# Fitting an antibody Fv to a HigA family antidote protein

The site on this bacterial addiction module antidote protein, of the HigA family, poses a problem of mixed chemistry. Its helices carry aliphatic and aromatic side chains interspersed with lysine, arginine and glutamate, and neighboring loops expose backbone groups. A binder has to cover the greasy surfaces without burying polar atoms that lack a partner.

Target sequence: MKESQSITSGEILLEKFMKPHGLSQYALAKELAVSPMRISEIVRGKRAITADTALRLGIYFGTGPDYWLRIQSECDLRKARLQAGKKIAHKVKPRVVAA

Starting Fv: VH: DVQLKQSGPGLVQPSQSLSITCTVSGFSLTSYDVHWVRQSPGKGLEWLGVILVGGTTKYNAAFISRLTISKDNSKSQVFFKMNSLQANDTGIYYCGRSRPGFRIDYWGQGTSVTVSS VL: DIQMTQTTSSLSASLGDRVTISCRASQDIWYLLNWYQQKPDGTVKLLIYYATNLQSGVPSRFSGSGSGTDYSLTISNLEQEDIATYFCQQGFGERVTFGGGTKLEIK

Here is the predicted structure of the unmutated complex.
């Protein structure tokens, strides 16, 4: 409960880049030359922002692609930690290097 | 070529209204939002509100009762009006063009406003 | 509202120094962090947007870094023209908020 939980890259796209400017999912899909289903799935958190989508978003919004890939990577890592972080830490030990 | 030029009075009497016109060039008000920000000794930089490309406005709740932002796209002008000024409204008032994520990439020169007692 | 804290209000450095200015948000702002330079005459310019992107026309000695709640602006090879006040600003919340500013002086 100390961190924002469950926020997705699609939520950031929707809430910070689309809604403030009245940009619909359909209109964005047209501007990016992708299917409306791709945008819908990203916004709903069912599809990751891949390199292809990041390039398109980077051009359209003037962010560059790295912003979107960074956002996506951070969301993925947080989700993995919440879902399996303790289990992974139990099963995987650091490589020990003899001093 | 992107410019935001501000006009308006610098000295205002208590309880009077402040009006500032932000005249833009090098871009269209149909393509960019315009924000208003002030800087005061007591509160530093403070966001006041925004007018979106479609004409919808959003205001900082602390100012909503006395602030009106409007625009005329054909004249490339954004209008800022704030009523009932008091001494703590003294500061520098800026307009700024925004891109998504509230990125203000170009600022006006600022309008210095003094509310004398 | 998301509060932005710049704990250092003023800073002195020598020409050629590397200077780092810190900014902390009251919650995660997901890299929606911008840096602005305000010159003594009151003019304001965007330097860095979305935490790390250099605005067109800004010298490459300026850079941004950070994540989560903690962000930084670095100025390498400090020049006389860098005398200014530097503000961070978050764009994640419903309302835009700014840090209190860090005034940079050359000694």
């Amino acid at each position: 409960m100390k961190e924002s939980q469950s926020i997705t890259s699609g939520e950031i796209l929707l809430e910070k880049f689309m809604k403030p400017h009245g940009l619909s999912q359909y209109a964005l899909a047209k501007e990016l030359a992708v299917s409306p289903m791709r945008i819908s799935e990203i916004v709903r958190g069912k599809r990751a922002i891949t390199a292809d989508t990041a390039l398109r978003l980077g051009i359209y919004f003037g962010t560059g692609p790295d912003y979107w890939l960074r956002i996506q990577s951070e969301c993925d890592l947080r989700k993995a930690r919440l879902q399996a972080g303790k289990k992974i830490a139990h099963k995987v030990k650091p490589r020990v290097v003899a001093a | 070529d992107v410019q935001l030029k501000q006009s308006g009075p610098g000295l205002v009497q208590p309880s009077q209204s402040l009006s500032i016109t932000c005249t833009v060039s090098g871009f269209s008000l149909t393509s960019y939002d315009v924000h208003w920000v002030r800087q005061s000794p007591g509160k530093g930089l403070e966001w006041l509100g925004v007018i979106l490309v479609g004409g919808t406005t959003k205001y900082n709740a602390a100012f909503i009762s006395r602030l009106t932002i409007s625009k005329d796209n054909s004249k490339s002008q954004v209008f800022f009006k704030m009523n009932s000024l008091q001494a703590n409204d003294t500061g520098i008032y800026y307009c700024g063009r925004s891109r998504p994520g509230f990125r203000i990439d170009y600022w006006g020169q600022g309008t210095s406003v003094t509310v004398s007692s | 509202d998301i509060q932005m804290t710049q704990t250092t209000s003023s800073l002195s450095a020598s020409l050629g120094d590397r200077v780092t200015i810190s900014c902390r948000a009251s919650q995660d702002i997901w890299y929606l962090l911008n840096w602005y330079q305000q010159k003594p005459d009151g003019t304001v310019k965007l330097l860095i947007y979305y935490a790390t992107n250099l605005q067109s026309g800004v010298p490459s000695r300026f850079s941004g870094s950070g994540s989560g709640t903690d962000y930084s602006l670095t100025i390498s090879n400090l020049e006389q023209e860098d005398i200014a006040t530097y503000f961070c600003q978050q764009g994640f919340g419903e309302r835009v908020t700014f840090g209190g500013g860090t005034k940079l002086e050359i000694k």

All structures and outcomes here come from computer prediction, and no binding was measured. Residues labeled heavy or light belong to the antibody, numbered sequentially along each chain, and the rest belong to the target. Each variant is built on and compared with the incumbent, the best design so far.

## Heavy G54K, light Y50T and light E94D

Carrying these mutations, the Fv is predicted to bind more strongly than the starting design. In CDR-L2, the smaller light Thr50 keeps the packing on target Tyr67 and adds a backbone hydrogen bond to Arg70, while light Tyr49 takes over the contact with Thr63. Heavy position 54 makes no steady contact either way, and light Asp94 only grazes Lys16. The changed contacts center on CDR-L2, but no mutation is isolated. All three are carried forward.

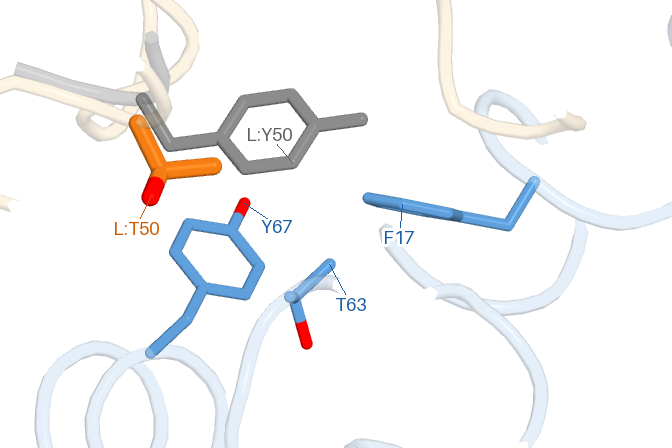
Light Y50T beside target Phe17, Thr63 and Tyr67, with the old side chain gray, the new one orange and target residues blue. Each close-up shows one of several predicted models, with close polar atoms joined by dashes; the description keeps to bonds found in a majority of the models.

## Light Y31S

Light Y31S is an equally effective binder in the model. In CDR-L1, the tyrosine lies against target Tyr67, Arg70 and Ile71. Serine still reaches Tyr67 and hydrogen bonds to Arg70, which may offset the lost packing. The incumbent stays.

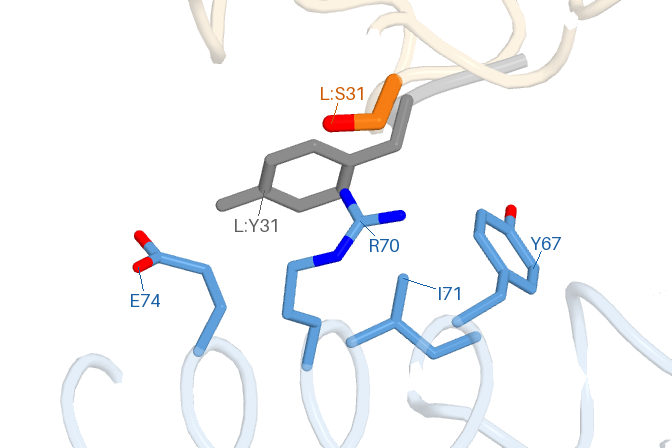
Light Y31S with target Tyr67, Arg70, Ile71 and Glu74.

## Heavy K58R, light Y49L and light A51K

Together these mutations reduce predicted binding. Leucine at light framework position 49 hardly reaches target Thr63, where tyrosine packs, and heavy Arg58 loses the lysine's faint contact with Pro20. Light Lys51 brings a positive charge near Arg70, a plausible reason why light Thr52 stops hydrogen bonding to that arginine. The set is dropped.

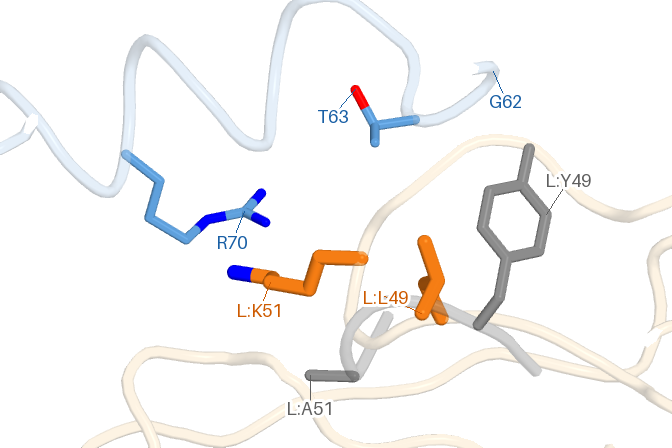
Light Y49L and A51K near target Gly62, Thr63 and Arg70.

## Light W30F, T50Y and T52N

This variant is expected to bind less tightly than the incumbent. Light Trp30 in CDR-L1 spreads over target Ile7, Ile12, Ile71, Glu74, Cys75 and Arg78, whereas phenylalanine misses Ile71, Glu74 and Cys75. Restoring light Tyr50 takes Thr63 back from light Tyr49, and light positions 50 and 52 both lose their hydrogen bonds to Arg70. Any of these losses could matter, and no mutation is kept.

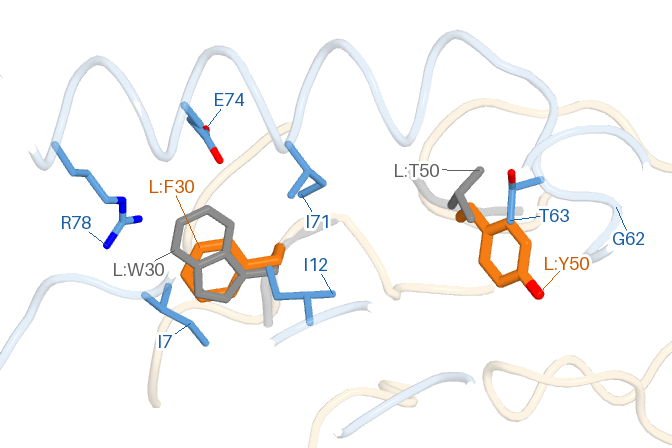
Light W30F and T50Y among target Ile7, Ile12, Thr63, Ile71, Glu74 and Arg78.

## Light W30Y

With light W30Y alone, the modeled interaction is weaker. Tyrosine keeps target Ile7, Ile12 and Ile71 and the backbone hydrogen bond to Tyr67, but releases Glu74, Cys75 and Arg78. A new salt bridge from light Asp94 to Lys16 does not make up the difference. The patch seems to need the breadth of an indole, so tryptophan stays.

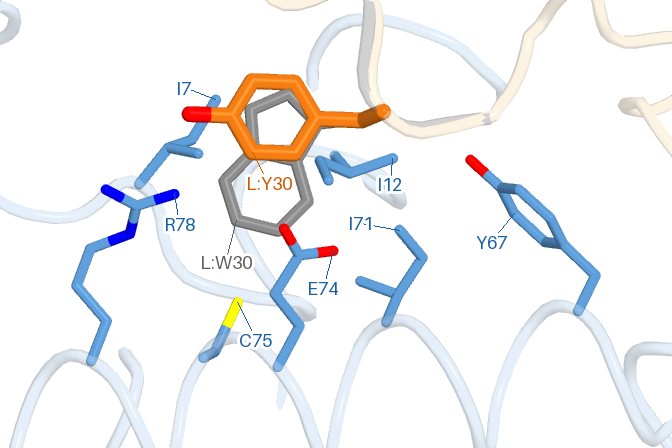
Light W30Y with target Ile7, Ile12, Tyr67, Ile71, Glu74, Cys75 and Arg78.

## Light W30Q, A51F and N53Y

This combination is a weaker predicted binder and is discarded. Light Gln30 packs only on target Ile7 and Ile12, again leaving much of the tryptophan's patch uncovered. The new CDR-L2 rings do find partners, light Phe51 on Arg70 and light Tyr53 on Asp66, and the backbone hydrogen bond from light position 53 moves from Thr63 to Tyr67. However, light Thr50 and Thr52 lose their bonds to Arg70.

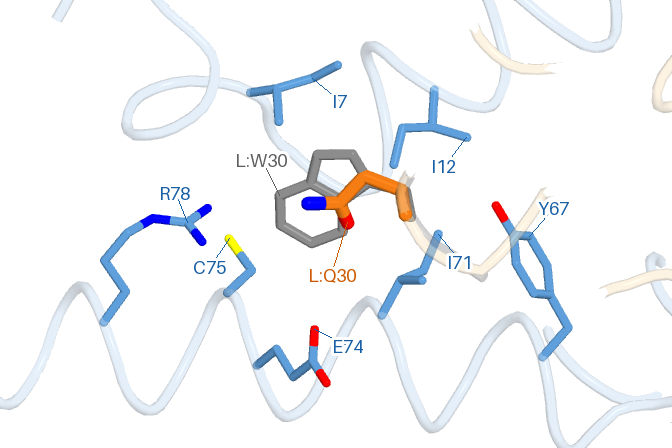
Light W30Q facing target Ile7, Ile12, Ile71, Glu74, Cys75 and Arg78.

## Heavy D33I and light R95P

This pair improves predicted binding and becomes the incumbent. In CDR-H1, heavy Asp33 by now only brushes target His21, while isoleucine packs on both Pro20 and His21. Heavy Val53 also settles on His21, and heavy Gly101 forms a backbone-to-backbone hydrogen bond with Lys16. Light Tyr49 shifts from Thr63 to Gly62, and hydrogen bonds from heavy Arg103 to Gly62 and light Thr50 to Arg70 disappear.

A nonpolar side chain probably suits these loop rings better than a carboxylate, which is costly to strip of water. Light position 95 makes no steady contact before or after, but proline could contribute by shaping CDR-L3.

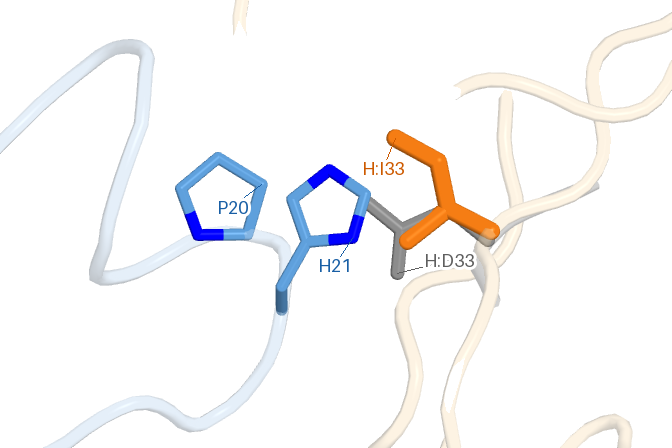
Heavy D33I at target Pro20 and His21, with the old binder superimposed on the new pose.

## Light N53T

Light N53T is expected to bind about as tightly as the incumbent, and is not adopted. Threonine gives up the asparagine's packing on target Thr63 but preserves the hydrogen bond to its backbone. Either small polar residue appears adequate here.

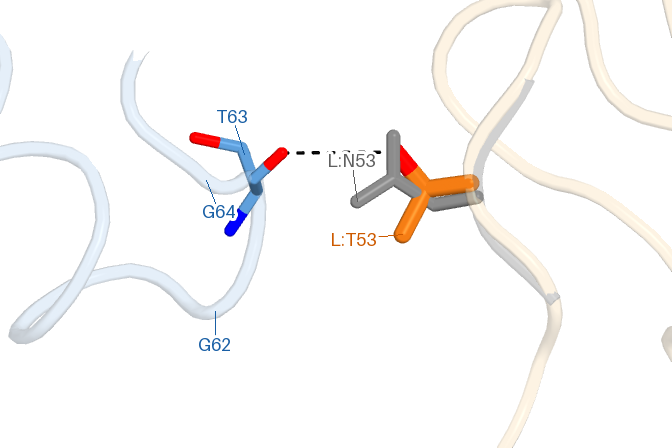
Light N53T beside target Gly62, Thr63 and Gly64.

## Heavy P100V

Carrying heavy P100V, the Fv forms a far weaker predicted interaction. This CDR-H3 proline nests against target Phe17, His21 and Phe61, and valine keeps only the phenylalanines. Heavy Gly101 switches its backbone bond from Lys16 to His21, heavy Ile33 leaves Pro20, and heavy Val53 leaves His21. Such widespread change suggests that proline, which stays, holds the loop in shape as well as filling space.

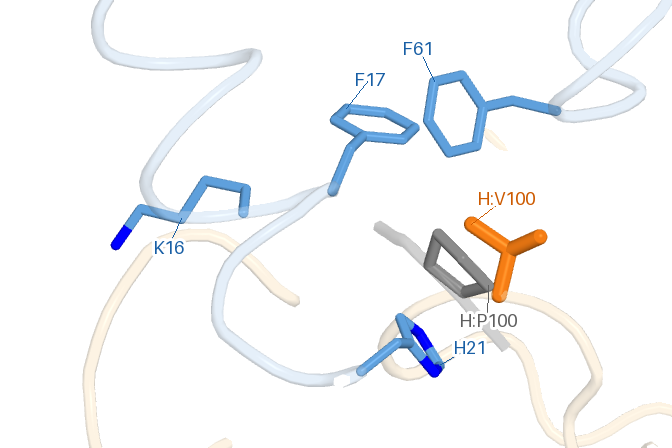
Heavy P100V with target Lys16, Phe17, His21 and Phe61.

## Heavy I33H and F102Y

This variant is a much weaker binder in the model and is set aside. Heavy His33 packs on and hydrogen bonds to target His21 but loses Pro20, and heavy Tyr102 keeps Pro20 but loses Lys16. Heavy Leu52 and Val53 also disengage, and the bond from heavy Gly101 to Lys16 breaks. Both mutations add polarity around Pro20, which may disturb a snug nonpolar cluster, though their effects cannot be separated.

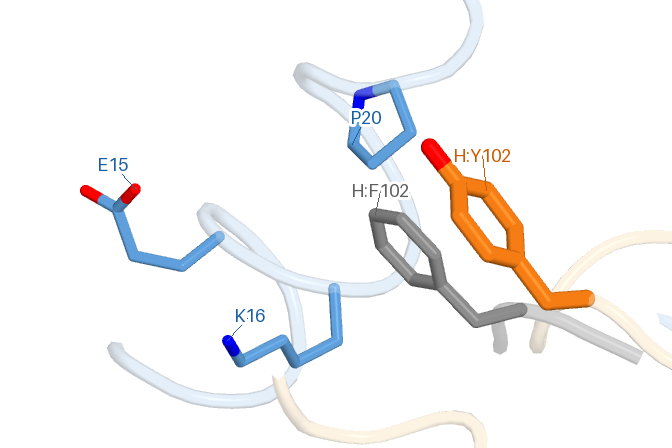
Heavy F102Y near target Glu15, Lys16 and Pro20.

## Heavy R103V

Heavy R103V improves computed binding and is carried forward. The CDR-H3 arginine hydrogen bonds to the backbone of target Phe61, yet valine makes no steady contact. Elsewhere, heavy Ser31 gains a backbone bond to His21 and light Asn53 stops packing on Thr63. The contacts do not clearly explain the gain, although a compact, branched residue may help the loop settle.

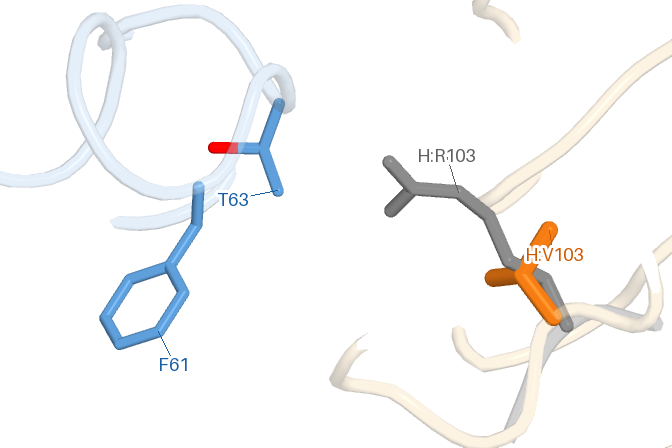
Heavy R103V near target Phe61 and Thr63.

## Light Y31G

Light Y31G should bind about as tightly as the incumbent, according to the model. Light Tyr31 now packs on target Tyr67, Arg70, Ile71 and Glu74 and hydrogen bonds to Glu74. Glycine merely skims Tyr67, and light Leu32 loses its packing there too. The contacts do not explain this tolerance, but as with serine, the ring seems dispensable. The incumbent is unchanged.

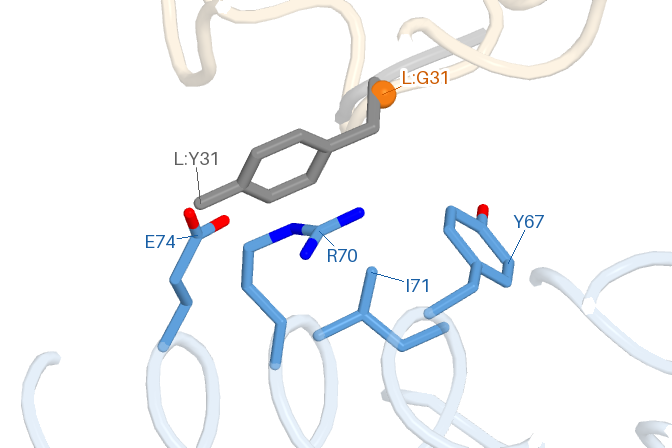
Light Y31G with target Tyr67, Arg70, Ile71 and Glu74.

## Light W30F and T50Y

With these two mutations, the predicted interaction weakens. Light Trp30 in this incumbent also hydrogen bonds to target Ser4. Phenylalanine has no ring NH to offer, and it loses Ser4, the packing on Ile71 and Glu74, and the backbone bond to Tyr67. Light Tyr50 adds packing on Phe17 and Thr63, while light Tyr49 loses its bond to Gly62. Given the W30Y result, losing the indole is a likely cause. Neither mutation is kept.

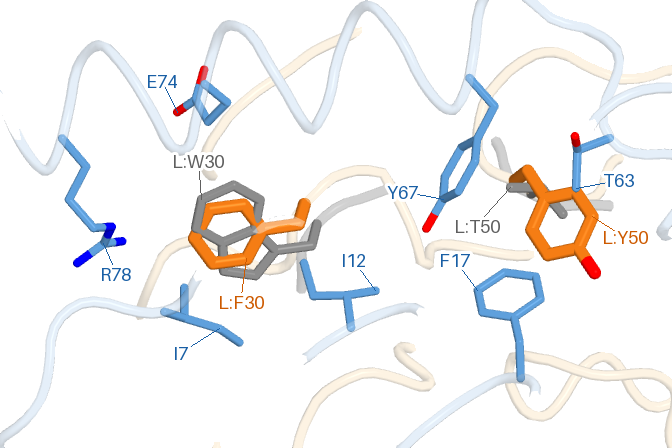
Light W30F and T50Y among target Ile7, Ile12, Phe17, Thr63, Tyr67, Glu74 and Arg78.

## Light Y31F

Light Y31F matches the incumbent as a predicted binder. Phenylalanine keeps the tyrosine's packing and sheds only the hydrogen bond to target Glu74, which evidently contributes little, perhaps because water can stand in for the hydroxyl. Tyrosine remains.

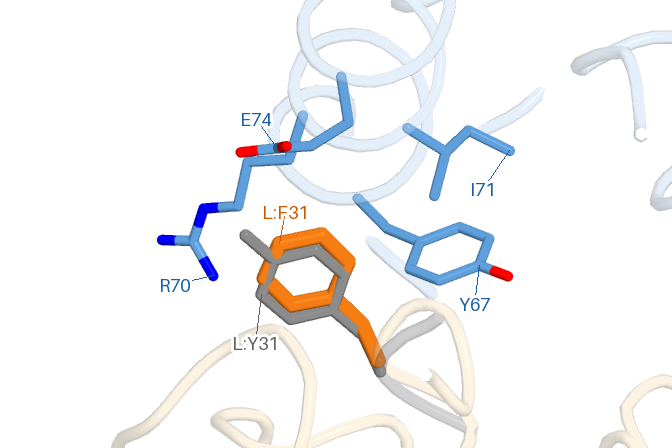
Light Y31F against target Tyr67, Arg70, Ile71 and Glu74.

## Heavy G101S and light N53Q

This pair lowers modeled affinity and is dropped. Heavy Ser101 keeps the backbone bond to target Lys16 and adds packing on Phe17, but neighboring heavy Phe102 slips off Lys16. The longer light Gln53 rests on Thr63 without the hydrogen bond that asparagine and threonine both make. Either crowding in CDR-H3 or that missing bond could be responsible.

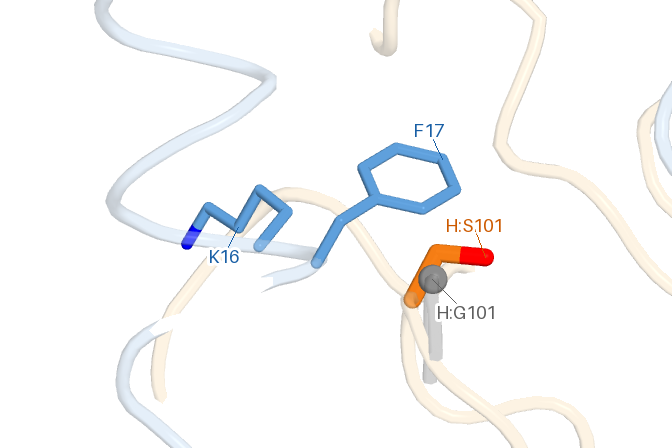
Heavy G101S beside target Lys16 and Phe17.

## Heavy P100L, light D28Y and light T52R

This variant is expected to bind less tightly and is not retained. Like valine, heavy Leu100 misses target His21. Heavy Arg99 and Gly101 find new hydrogen bonds, but heavy Gly101 loses Lys16 and heavy Phe102 loses Pro20. Light Tyr28 replaces a salt bridge to Arg78 with packing and hydrogen bonds to Glu74. Light Arg52 trades threonine's hydrogen bond to Arg70 for packing between like charges, a probable further liability.

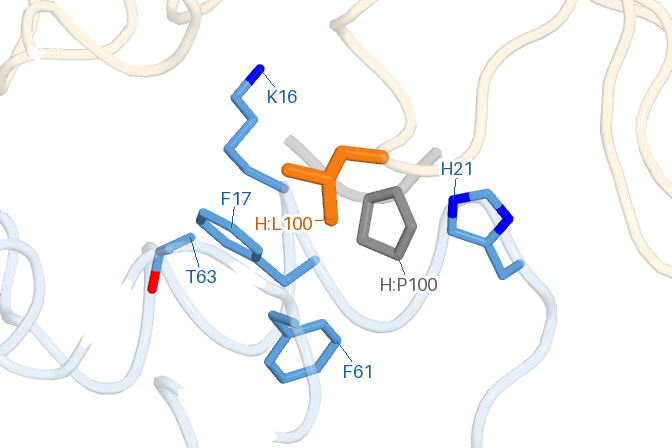
Heavy P100L with target Lys16, Phe17, His21, Phe61 and Thr63.

## Heavy G101T, light D28N and light G93Q

Carrying these mutations, the Fv is predicted to bind far more weakly. Heavy Thr101 packs on target Lys16 and Phe17 but lacks glycine's backbone bond, while heavy Ser31 and Val53 release His21 and heavy Phe102 releases Lys16. Light Asn28 loses the Arg78 salt bridge, and light position 93 still only grazes Lys16. A branched residue may distort the CDR-H3 turn, though this is not tested alone. The incumbent stands.

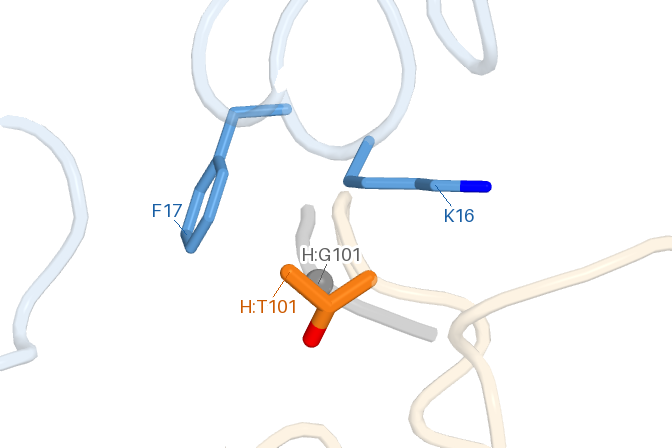
Heavy G101T against target Lys16 and Phe17.

## Light D28Q

Light D28Q is an equally effective predicted binder and is not adopted. In CDR-L1, the aspartate forms a salt bridge with target Arg78 and a backbone bond to Ser4, but sits near the like-charged Glu74. Glutamine gives up both bonds and hydrogen bonds to Glu74 instead, so lost attraction and relieved repulsion may roughly cancel.

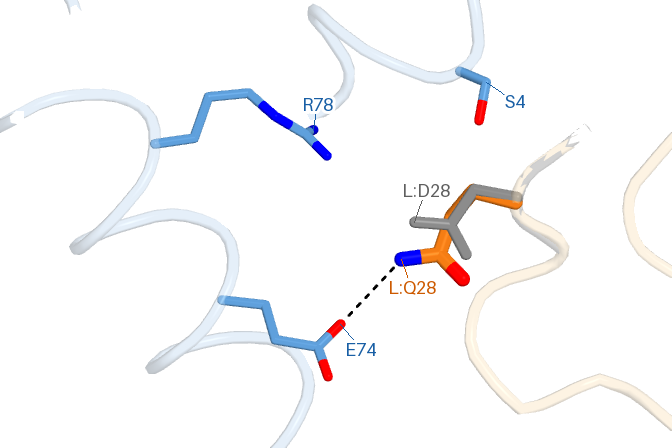
Light D28Q with target Ser4, Glu74 and Arg78.

## The resulting design

The best design overall carries heavy D33I, G54K and R103V with light Y50T, E94D and R95P. It is predicted to bind far better than the starting Fv, through a confidently modeled interface.

Final Fv: VH: DVQLKQSGPGLVQPSQSLSITCTVSGFSLTSYIVHWVRQSPGKGLEWLGVILVKGTTKYNAAFISRLTISKDNSKSQVFFKMNSLQANDTGIYYCGRSRPGFVIDYWGQGTSVTVSS VL: DIQMTQTTSSLSASLGDRVTISCRASQDIWYLLNWYQQKPDGTVKLLIYTATNLQSGVPSRFSGSGSGTDYSLTISNLEQEDIATYFCQQGFGDPVTFGGGTKLEIK

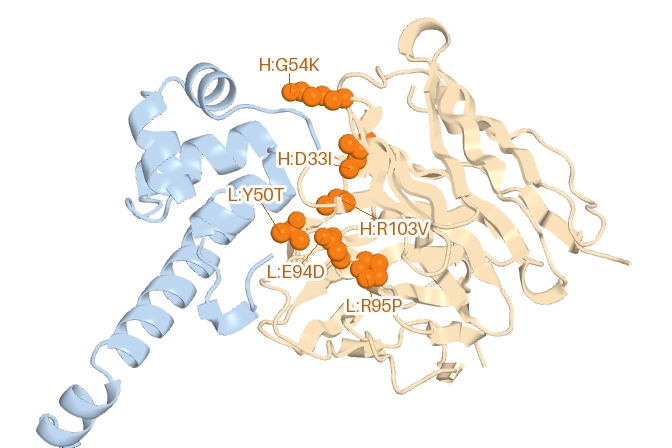
The final complex, with the target pale blue, the binder pale orange and side chains that differ from the start shown as orange spheres.

## What this target wants from a binder

The predictions favor two anchors. One is light Trp30, whose broad ring covers the target patch of Ile7, Ile12, Ile71 and Cys75 and hydrogen bonds to Ser4. Every variant with a smaller residue there fares worse. The other is the heavy chain's grip on target Lys16, Phe17, Pro20, His21 and Phe61. It favors rigid heavy Pro100, probably unhindered heavy Gly101, and nonpolar side chains such as heavy Ile33 and Phe102. At heavy position 103, valine is preferred to arginine.

In CDR-L2, the favored designs have small polar residues: light Thr50 against target Tyr67, light Thr52 bonding to Arg70, and asparagine or threonine at light position 53 bonding to the Thr63 backbone. Light position 31 tolerates anything tried from glycine to aromatics, and light position 28 accepts glutamine in place of its salt bridge.

The predictions argue most clearly against shrinking light Trp30 or replacing heavy Pro100. On evidence from combined mutations only, they also discourage side chains at heavy position 101, added polarity around target Pro20, and positive charge or bulk beside target Arg70.